The target was the 2OG-Fe(II) oxygenase from Potamoivirus.

Target sequence: MIYEFDSPFVYWKPVNNHQTIKDTLIPIIKSISENDGATVTVDGSTTTYYHQQYPYIDQEMLADIVYDPVKQMIEEREFDKPQQFEIDSFWWNNYQSGGKTRIHKHSRGDWSGIYLLHLEEPNTTTFFAQYGEAPNTGFMDQTKTMDEVGEGYVMLFPSFLQHCAQPSVNNRIIVSFDVICHYDRTPLMFSP

Starting minibinder sequence: MDDYAFVISDTLDRQIEQLQRKLDEAEEQAADAPDDPEELEMLEKIIRNLKKQLAKLREERRRQ

This is the structural model for those sequences.
Amino acid sequence: MIYEFDSPFVYWKPVNNHQTIKDTLIPIIKSISENDGATVTVDGSTTTYYHQQYPYIDQEMLADIVYDPVKQMIEEREFDKPQQFEIDSFWWNNYQSGGKTRIHKHSRGDWSGIYLLHLEEPNTTTFFAQYGEAPNTGFMDQTKTMDEVGEGYVMLFPSFLQHCAQPSVNNRIIVSFDVICHYDRTPLMFSP
Amino acid sequence: MDDYAFVISDTLDRQIEQLQRKLDEAEEQAADAPDDPEELEMLEKIIRNLKKQLAKLREERRRQ
């Protein structure tokens, strides 16, 4: 007899207005990538992760990249609807050939997203790993590469799900974010 | 069903809190002593950069 819990998942969809967003953001990202005061390079990836997180992107772009995909995922998965979404973090990574991001998870936020803003083919994909490390119990690490997902797609996943960017073959630019969902259903029966 | 509110917080206090969390993360990673000297050097650069940014933001907050 076996009882199984639900597994974490990756939700993906095309981002509305991708080409317009790309045409606006790519020149900005490339200009900022050349500015030592606004980025840092880690493992061949230039990133704004360690800098102020709210790029001044108009509300319609944020809706297309973050709000609409998160809302659609919650509706399609029939999760409880939050009262509000908060963007906790919003950054980009610009990978050159050989650039990578090591396996990690996000300890902040409820949902994390990766938007493939610019992908020069051929290239590597995002690698998801449910456990990240094979334990001595003989429990096999369950992994997934996202070969089905290309430029113009956003991937959404629980922030606790481990993932990495495999070493890039060509230029790859992603926009990443963390979202906090706020609910109006705190356990009020235990409130003072 | 479409009553979701989408919130973006951009206050100076929020920015300081965010960068402080990232500094704490980088310092924890460096303290865990990666076996890779290049990774440790990179973490030290990140830590210095975050401290510099935080000092600027805290000075700005004091002037407000």
């Amino acid at each position: 007899m076996i009882y199984e819990f639900d597994s974490p998942f990756v939700y993906w969809k095309p981002v509305n207005n991708h080409q317009t967003i790309k045409d606006t953001l790519i020149p900005i990202i490339k200009s900022i990538s050349e500015n030592d005061g606004a980025t840092v390079t880690v493992d061949g990836s230039t990133t704004t992760y360690y800098h102020q997180q709210y790029p001044y992107i108009d509300q319609e772009m944020l809706a297309d990249i973050v709000y609409d995909p998160v809302k659609q995922m919650i509706e399609e998965r029939e999760f409880d609807k939050p009262q509000q979404f908060e963007i906790d973090s919003f950054w980009w990574n610009n990978y050159q050939s050989g650039g990578k991001t090591r396996i990690h998870k996000h300890s902040r936020g409820d949902w994390s997203g990766i938007y493939l803003l610019h992908l020069e083919e051929p290239n590597t994909t995002t690698f998801f790993a449910q456990y990240g490390e094979a334990p001595n119990t003989g429990f096999m690490d369950q992994t997934k590469t996202m070969d089905e997902v290309g430029e113009g797609y956003v991937m959404l996943f629980p922030s606790f799900l481990q993932h990495c960017a495999q070493p890039s073959v060509n230029n790859r630019i992603i926009v990443s974010f963390d979202v906090i969902c706020h609910y109006d259903r705190t356990p009020l029966m235990f409130s003072p | 069903m479409d009553d979701y509110a989408f919130v973006i917080s951009d206050t100076l206090d929020r920015q300081i809190e965010q960068l402080q969390r990232k500094l704490d993360e980088a310092e924890e990673q460096a303290a865990d002593a990666p076996d890779d000297p290049e990774e440790l050097e990179m973490l030290e650069k990140i830590i210095r950069n975050l401290k510099k940014q935080l000092a600027k933001l805290r000075e700005e907050r004091r002037r407000q």

All structures and binding effects were computed rather than measured.

## Mutant 1

Ile8Leu + Asp10Tyr + Leu43Trp raised predicted affinity. Binder loop residue Asp10 had only grazed target Tyr54, whereas tyrosine lay against target Gln53, Tyr54 and Pro55. Leu8 exchanged target Tyr54 for Ile87, and Trp43, in binder helix 2, newly reached target Tyr50. Added aromatic packing plausibly helped, although no mutation was tested alone. This mutant became the baseline.

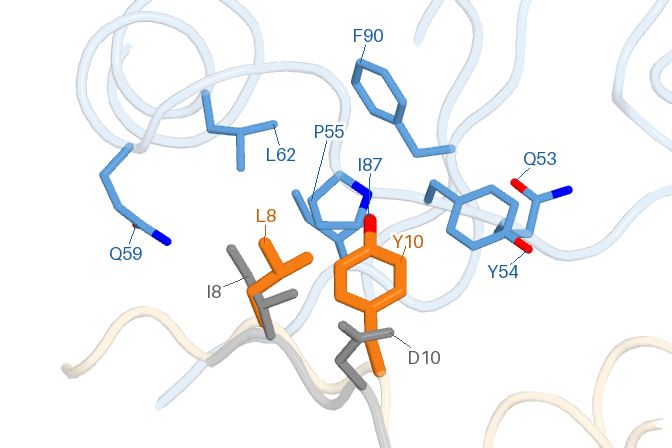
Ile8Leu and Asp10Tyr (old side chains gray, new orange), with target residues including Gln53, Tyr54, Pro55 and Ile87 in blue. Here and below, any dashes link polar atoms that lie close in one sampled model; only those that persist from model to model count as bonds in the text.

## Mutant 2

Tyr4Trp + Gln18Arg + Met42Leu was predicted to be advantageous and was carried forward. In the binder loop, Trp4 added target Ile74 to its packing partners but lost a backbone hydrogen bond to target Tyr67. Arg18 and Leu42 retained their predecessors' contacts with the target's Asp88 backbone and Val42, respectively, leaving the source of the gain uncertain.

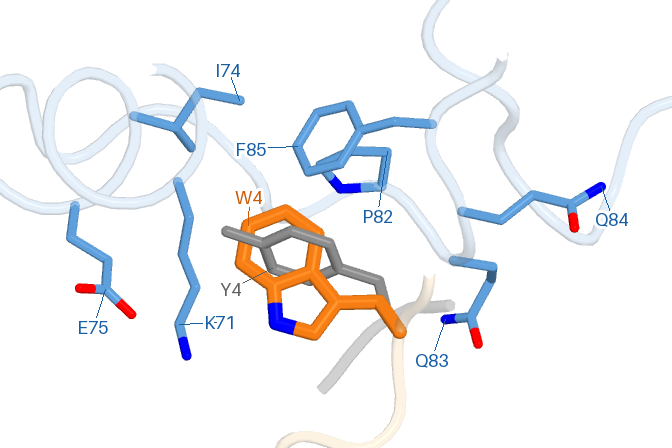
Tyr4Trp beside target Lys71, Ile74, Pro82 and Phe85.

## Mutant 3

With Gln15Phe + Ile46Leu + Leu50Ser, predicted affinity fell sharply, and the baseline was kept. The complex could not be modelled reliably. Binder Gln15 had only skimmed the target, while Ile46 and Leu50 in helix 2 had both rested against target Tyr50. A small, polar serine may have undermined that hydrophobic patch.

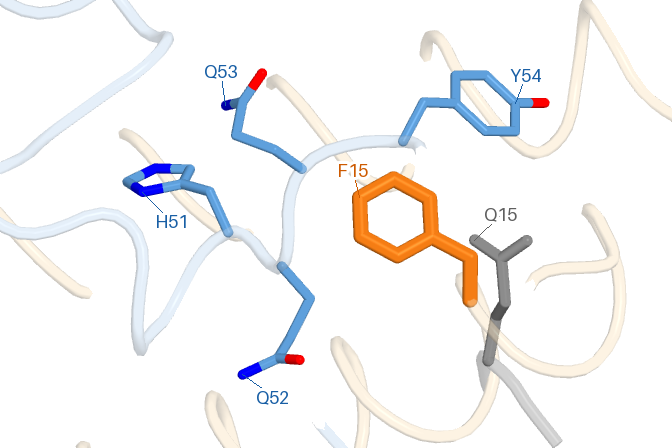
Gln15Phe near target His51, Gln52, Gln53 and Tyr54.

## Mutant 4

The predicted effect of Phe6Ile + Gln15Ile + Leu57Ser was negative, and the mutant was dropped. Binder loop residue Phe6 had touched target Val66, Tyr67 and Phe85; isoleucine reached only Tyr67. Ser57 lost contact with target Gln52, although Ile15 now packed there. Reduced nonpolar coverage at binder positions 6 and 57 was a likely cause.

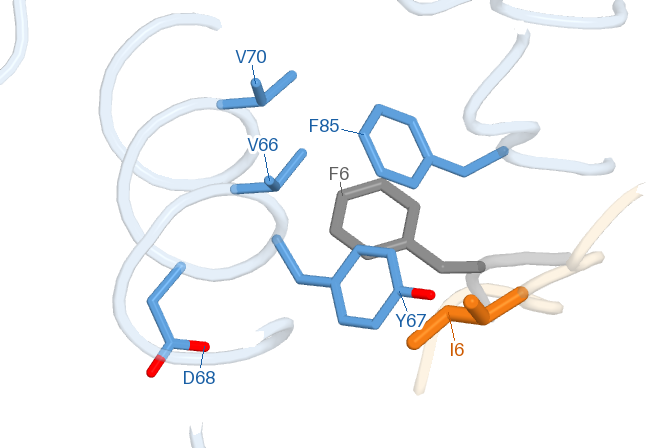
Phe6Ile beside target Val66, Tyr67 and Phe85.

## Mutant 5

Glu17Pro + Gln53Glu + Leu57Phe was expected to reduce affinity greatly and was discarded. Binder Gln53 had hydrogen-bonded to the target backbone at Tyr50 and Gln52; glutamate, whose charged side chain cannot donate hydrogen bonds, did not. Proline may also have distorted binder helix 1, where Arg14 lost its salt bridge to target Asp88. Phe57 preserved contact with target Gln52.

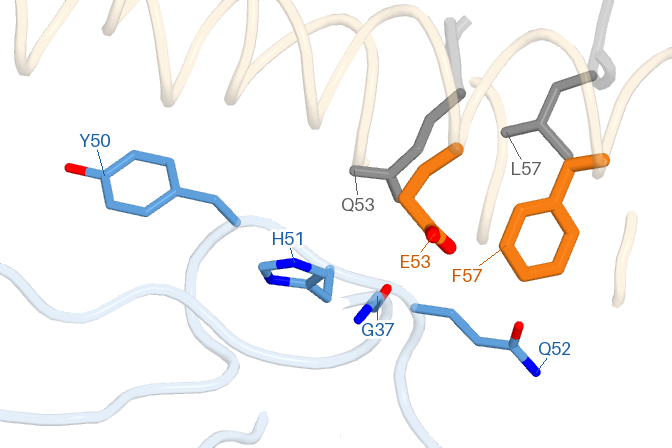
Gln53Glu and Leu57Phe with target Gly37, Tyr50, His51 and Gln52.

## Mutant 6

Val7Met + Arg14His + Glu25Met was predicted to be damaging, so the baseline stood. Binder Arg14 had formed salt bridges with target Glu86 and Asp88; the mostly neutral histidine still touched Asp88 but formed neither. Met25 traded a hydrogen bond to target Tyr49 for packing against Tyr50, and Met7 additionally touched target Glu86. New packing apparently failed to offset the lost polar interactions.

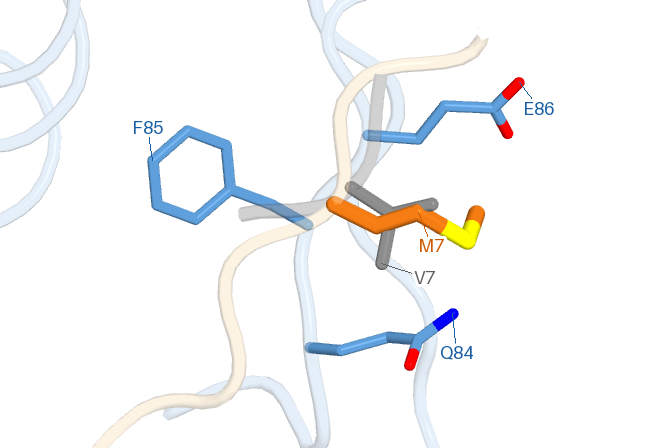
Val7Met alongside target Gln84, Phe85 and Glu86.

## Mutant 7

Val7Arg + Arg14Glu + Trp43Tyr lowered predicted affinity and was not retained. Binder Glu14 disengaged, probably repelled by target Glu86 and Asp88, and Tyr43 lacked tryptophan's contacts with target Val42 and Tyr50. Binder Arg7 and Arg18 both paired with target Glu86, but Arg7 lost the backbone hydrogen bond to target Ile87.

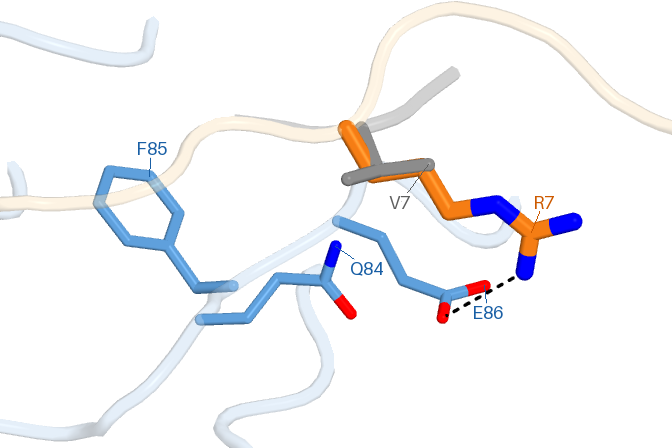
Val7Arg alongside target Gln84, Phe85 and Glu86.

## Mutant 8

For Ala5Glu + Arg14Trp + Leu57Asp, the predicted effect was negative, leaving the baseline unchanged. Binder Trp14 leaned against target Gln53 instead of pairing with Glu86 and Asp88. Asp57 lost target Gln52, while Glu5 gained contact with target Gln84. The result again suggested a preference for positive charge at binder position 14.

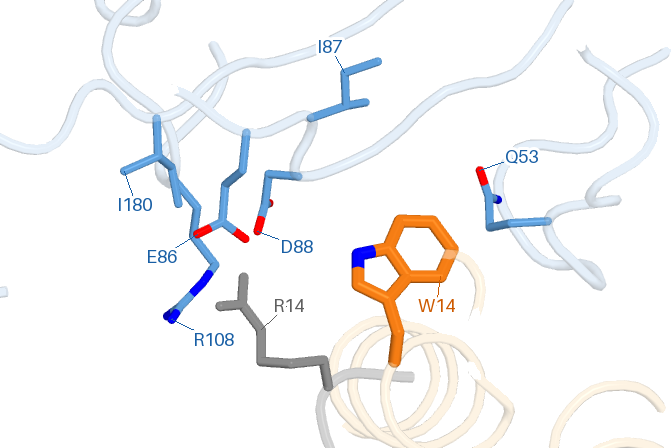
Arg14Trp with target Gln53, Glu86, Asp88 and Arg108.

## Mutant 9

Trp4Ile + Gln15Asn + Gln53Ser was predicted to be severely damaging and was rejected. Binder Ile4 lost target Lys71 and Ile74 while gaining Tyr67 and Gln84, and Asn15 remained peripheral. Ser53 made no lasting contact, probably being too short to reach the target backbone at Tyr50 and Gln52. Binder Arg14 also lost its salt bridge to target Asp88.

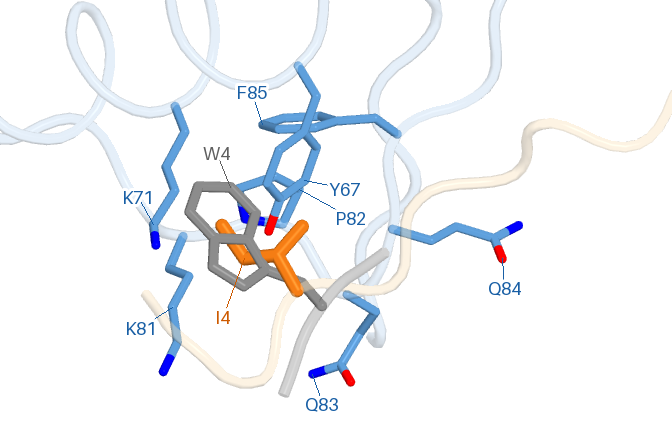
Trp4Ile among target Tyr67, Lys71, Lys81, Pro82 and Phe85.

## Mutant 10

Phe6Trp + Leu19Lys + Leu50Tyr had a strongly negative predicted effect and was set aside. No dependable binding geometry emerged. The original binder residues had contacted the target's Val66/Tyr67/Phe85 patch, His51 and Tyr50, respectively. Larger rings or a partly buried charge may have fitted poorly, but no contacts were available to confirm this.

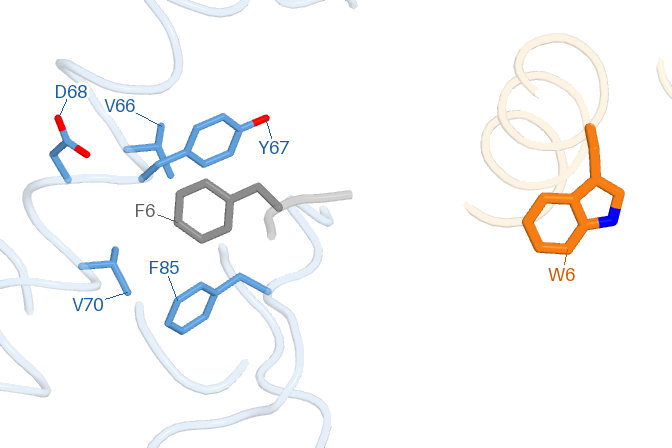
Phe6Trp, superimposed on the baseline pose, with target Val66, Tyr67 and Phe85.

## Mutant 11

With Leu8Phe + Arg14Tyr + Leu50Ala, predicted affinity fell, and the baseline remained. Binder Phe8 preserved packing against target Leu62 and Ile87. Tyr14 replaced the salt bridges with a hydrogen bond to the target's Asp88 backbone, and Ala50 scarcely reached target Tyr50. Either the missing charge or the shortened side chain could have been responsible.

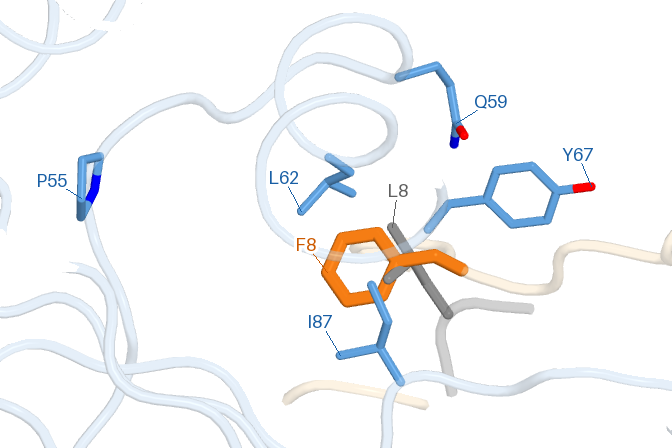
Leu8Phe among target Gln59, Leu62 and Ile87.

## Mutant 12

Ala5Pro + Val7Gly + Lys22Arg was expected to enhance affinity and became the baseline. In binder helix 1, Arg22 kept lysine's contacts with target Tyr49 and added hydrogen bonds to that residue's backbone and to target Ser89. The guanidinium group's ability to bridge several acceptors may have contributed. In the binder loop, Pro5 packed against target Gln84, while Gly7 kept only its backbone pairing with target Ile87.

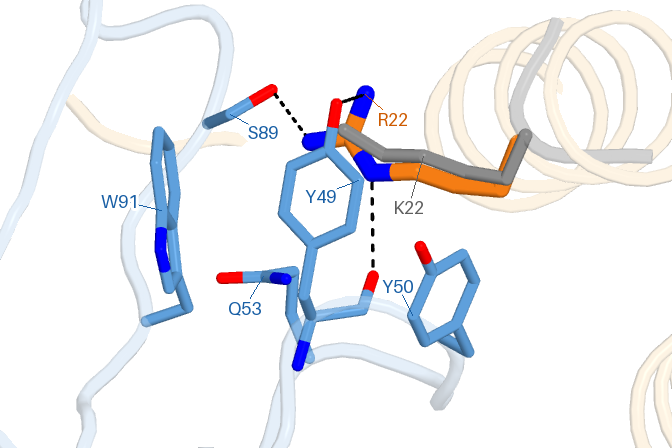
Lys22Arg with target Tyr49, Tyr50, Ser89 and Trp91.

## Mutant 13

Trp4Gln + Pro5Ser + Leu57Phe had a positive predicted effect and was adopted. Binder positions 4 and 5 largely left the target, showing that their contacts were dispensable in this background. Phe57, like leucine, lay against target Gln52, and binder Leu8 gained target Gln53 and Ser89. The contacts did not clearly explain the improvement.

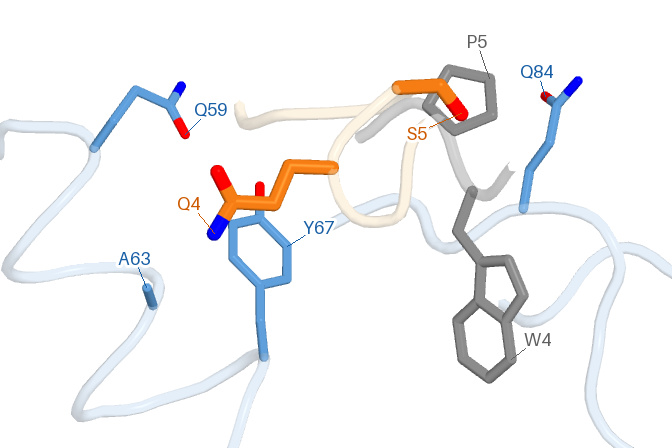
Trp4Gln and Pro5Ser, with the previous binder superimposed on the new pose, near target Gln59, Ala63, Tyr67 and Gln84.

## Mutant 14

Ser5Thr + Glu17Tyr + Arg18Leu caused a large fall in predicted affinity and was discarded. Binder Arg18 had touched target Gln53 and Ser89 and hydrogen-bonded to the Asp88 backbone; leucine, lacking a side-chain donor, met only target Gln52. That loss may have outweighed Tyr17's new hydrogen bond to target Arg108. Binder Thr5 made no stable contact.

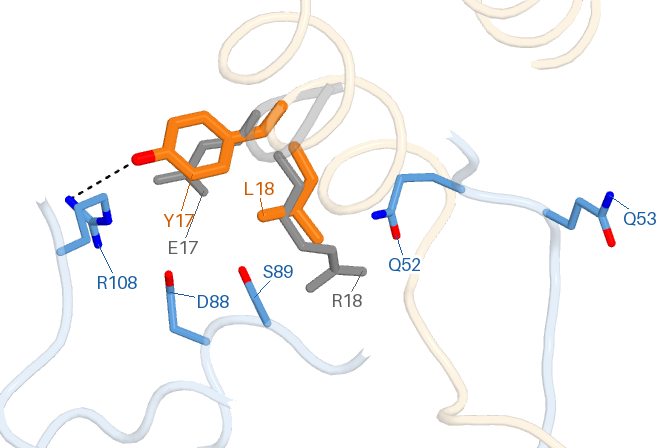
Arg18Leu and Glu17Tyr with target Gln52, Gln53, Asp88, Ser89 and Arg108.

## Mutant 15

Leu8Val + Leu42Asp + Ile46Leu was predicted to be highly damaging and was not kept. The binder shifted: Val8 lost leucine's packing against target Gln53, Ile87, Ser89 and Phe90, and Tyr10 left target Gln53, Tyr54 and Pro55. Asp42 moved from target Val42 to Val40, while Leu46 retained only target Tyr50. A shortened loop anchor and a charge against nonpolar surface were both plausible causes.

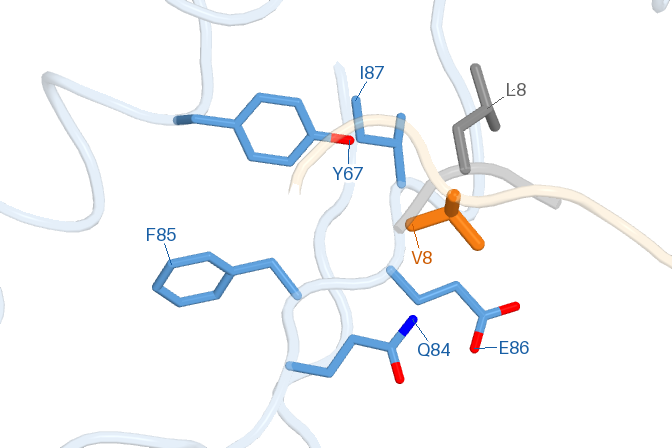
Leu8Val, with the previous binder superimposed on the new pose, near target Tyr67, Phe85 and Ile87.

## Final design

Mutant 13 was the best design, with predicted affinity far above the starting binder's and a confidently modelled interface. It carried Tyr4Gln + Ala5Ser + Val7Gly + Ile8Leu + Asp10Tyr + Gln18Arg + Lys22Arg + Met42Leu + Leu43Trp + Leu57Phe.

Final sequence: MDDQSFGLSYTLDRQIERLQRRLDEAEEQAADAPDDPEELELWEKIIRNLKKQLAKFREERRRQ

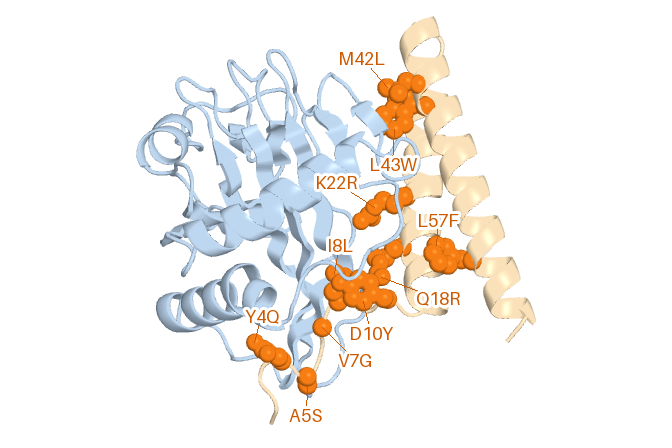
The final complex, with the target pale blue, the binder pale orange and side chains differing from the start as orange spheres.

## Target preferences

Because mutations were always combined, individual preferences were inferred. In the binder loop, the predictions favored Phe6 against target Phe85, Leu8 against target Ile87 and Phe90, and aromatic Tyr10 over target Tyr54 and Pro55. Binder positions 4 and 5 accepted polar residues.

In binder helix 1, they favored long, positively charged hydrogen-bond donors: Arg14 for target Glu86 and Asp88, Arg18 for the target's Asp88 backbone, and Arg22 for target Tyr49 and Ser89. In helix 2, they favored hydrophobic Leu42, Trp43, Ile46 and Leu50 over target Val40, Val42 and Tyr50, with binder Gln53 bonding to the target backbone and a bulky nonpolar residue 57 against target Gln52.

The predictions argued against removing the binder's Arg14, Arg18 or Gln53, shrinking its anchors at 6, 8, 43 or 50, placing charges at its nonpolar positions 19, 42 or 57, and introducing proline into helix 1.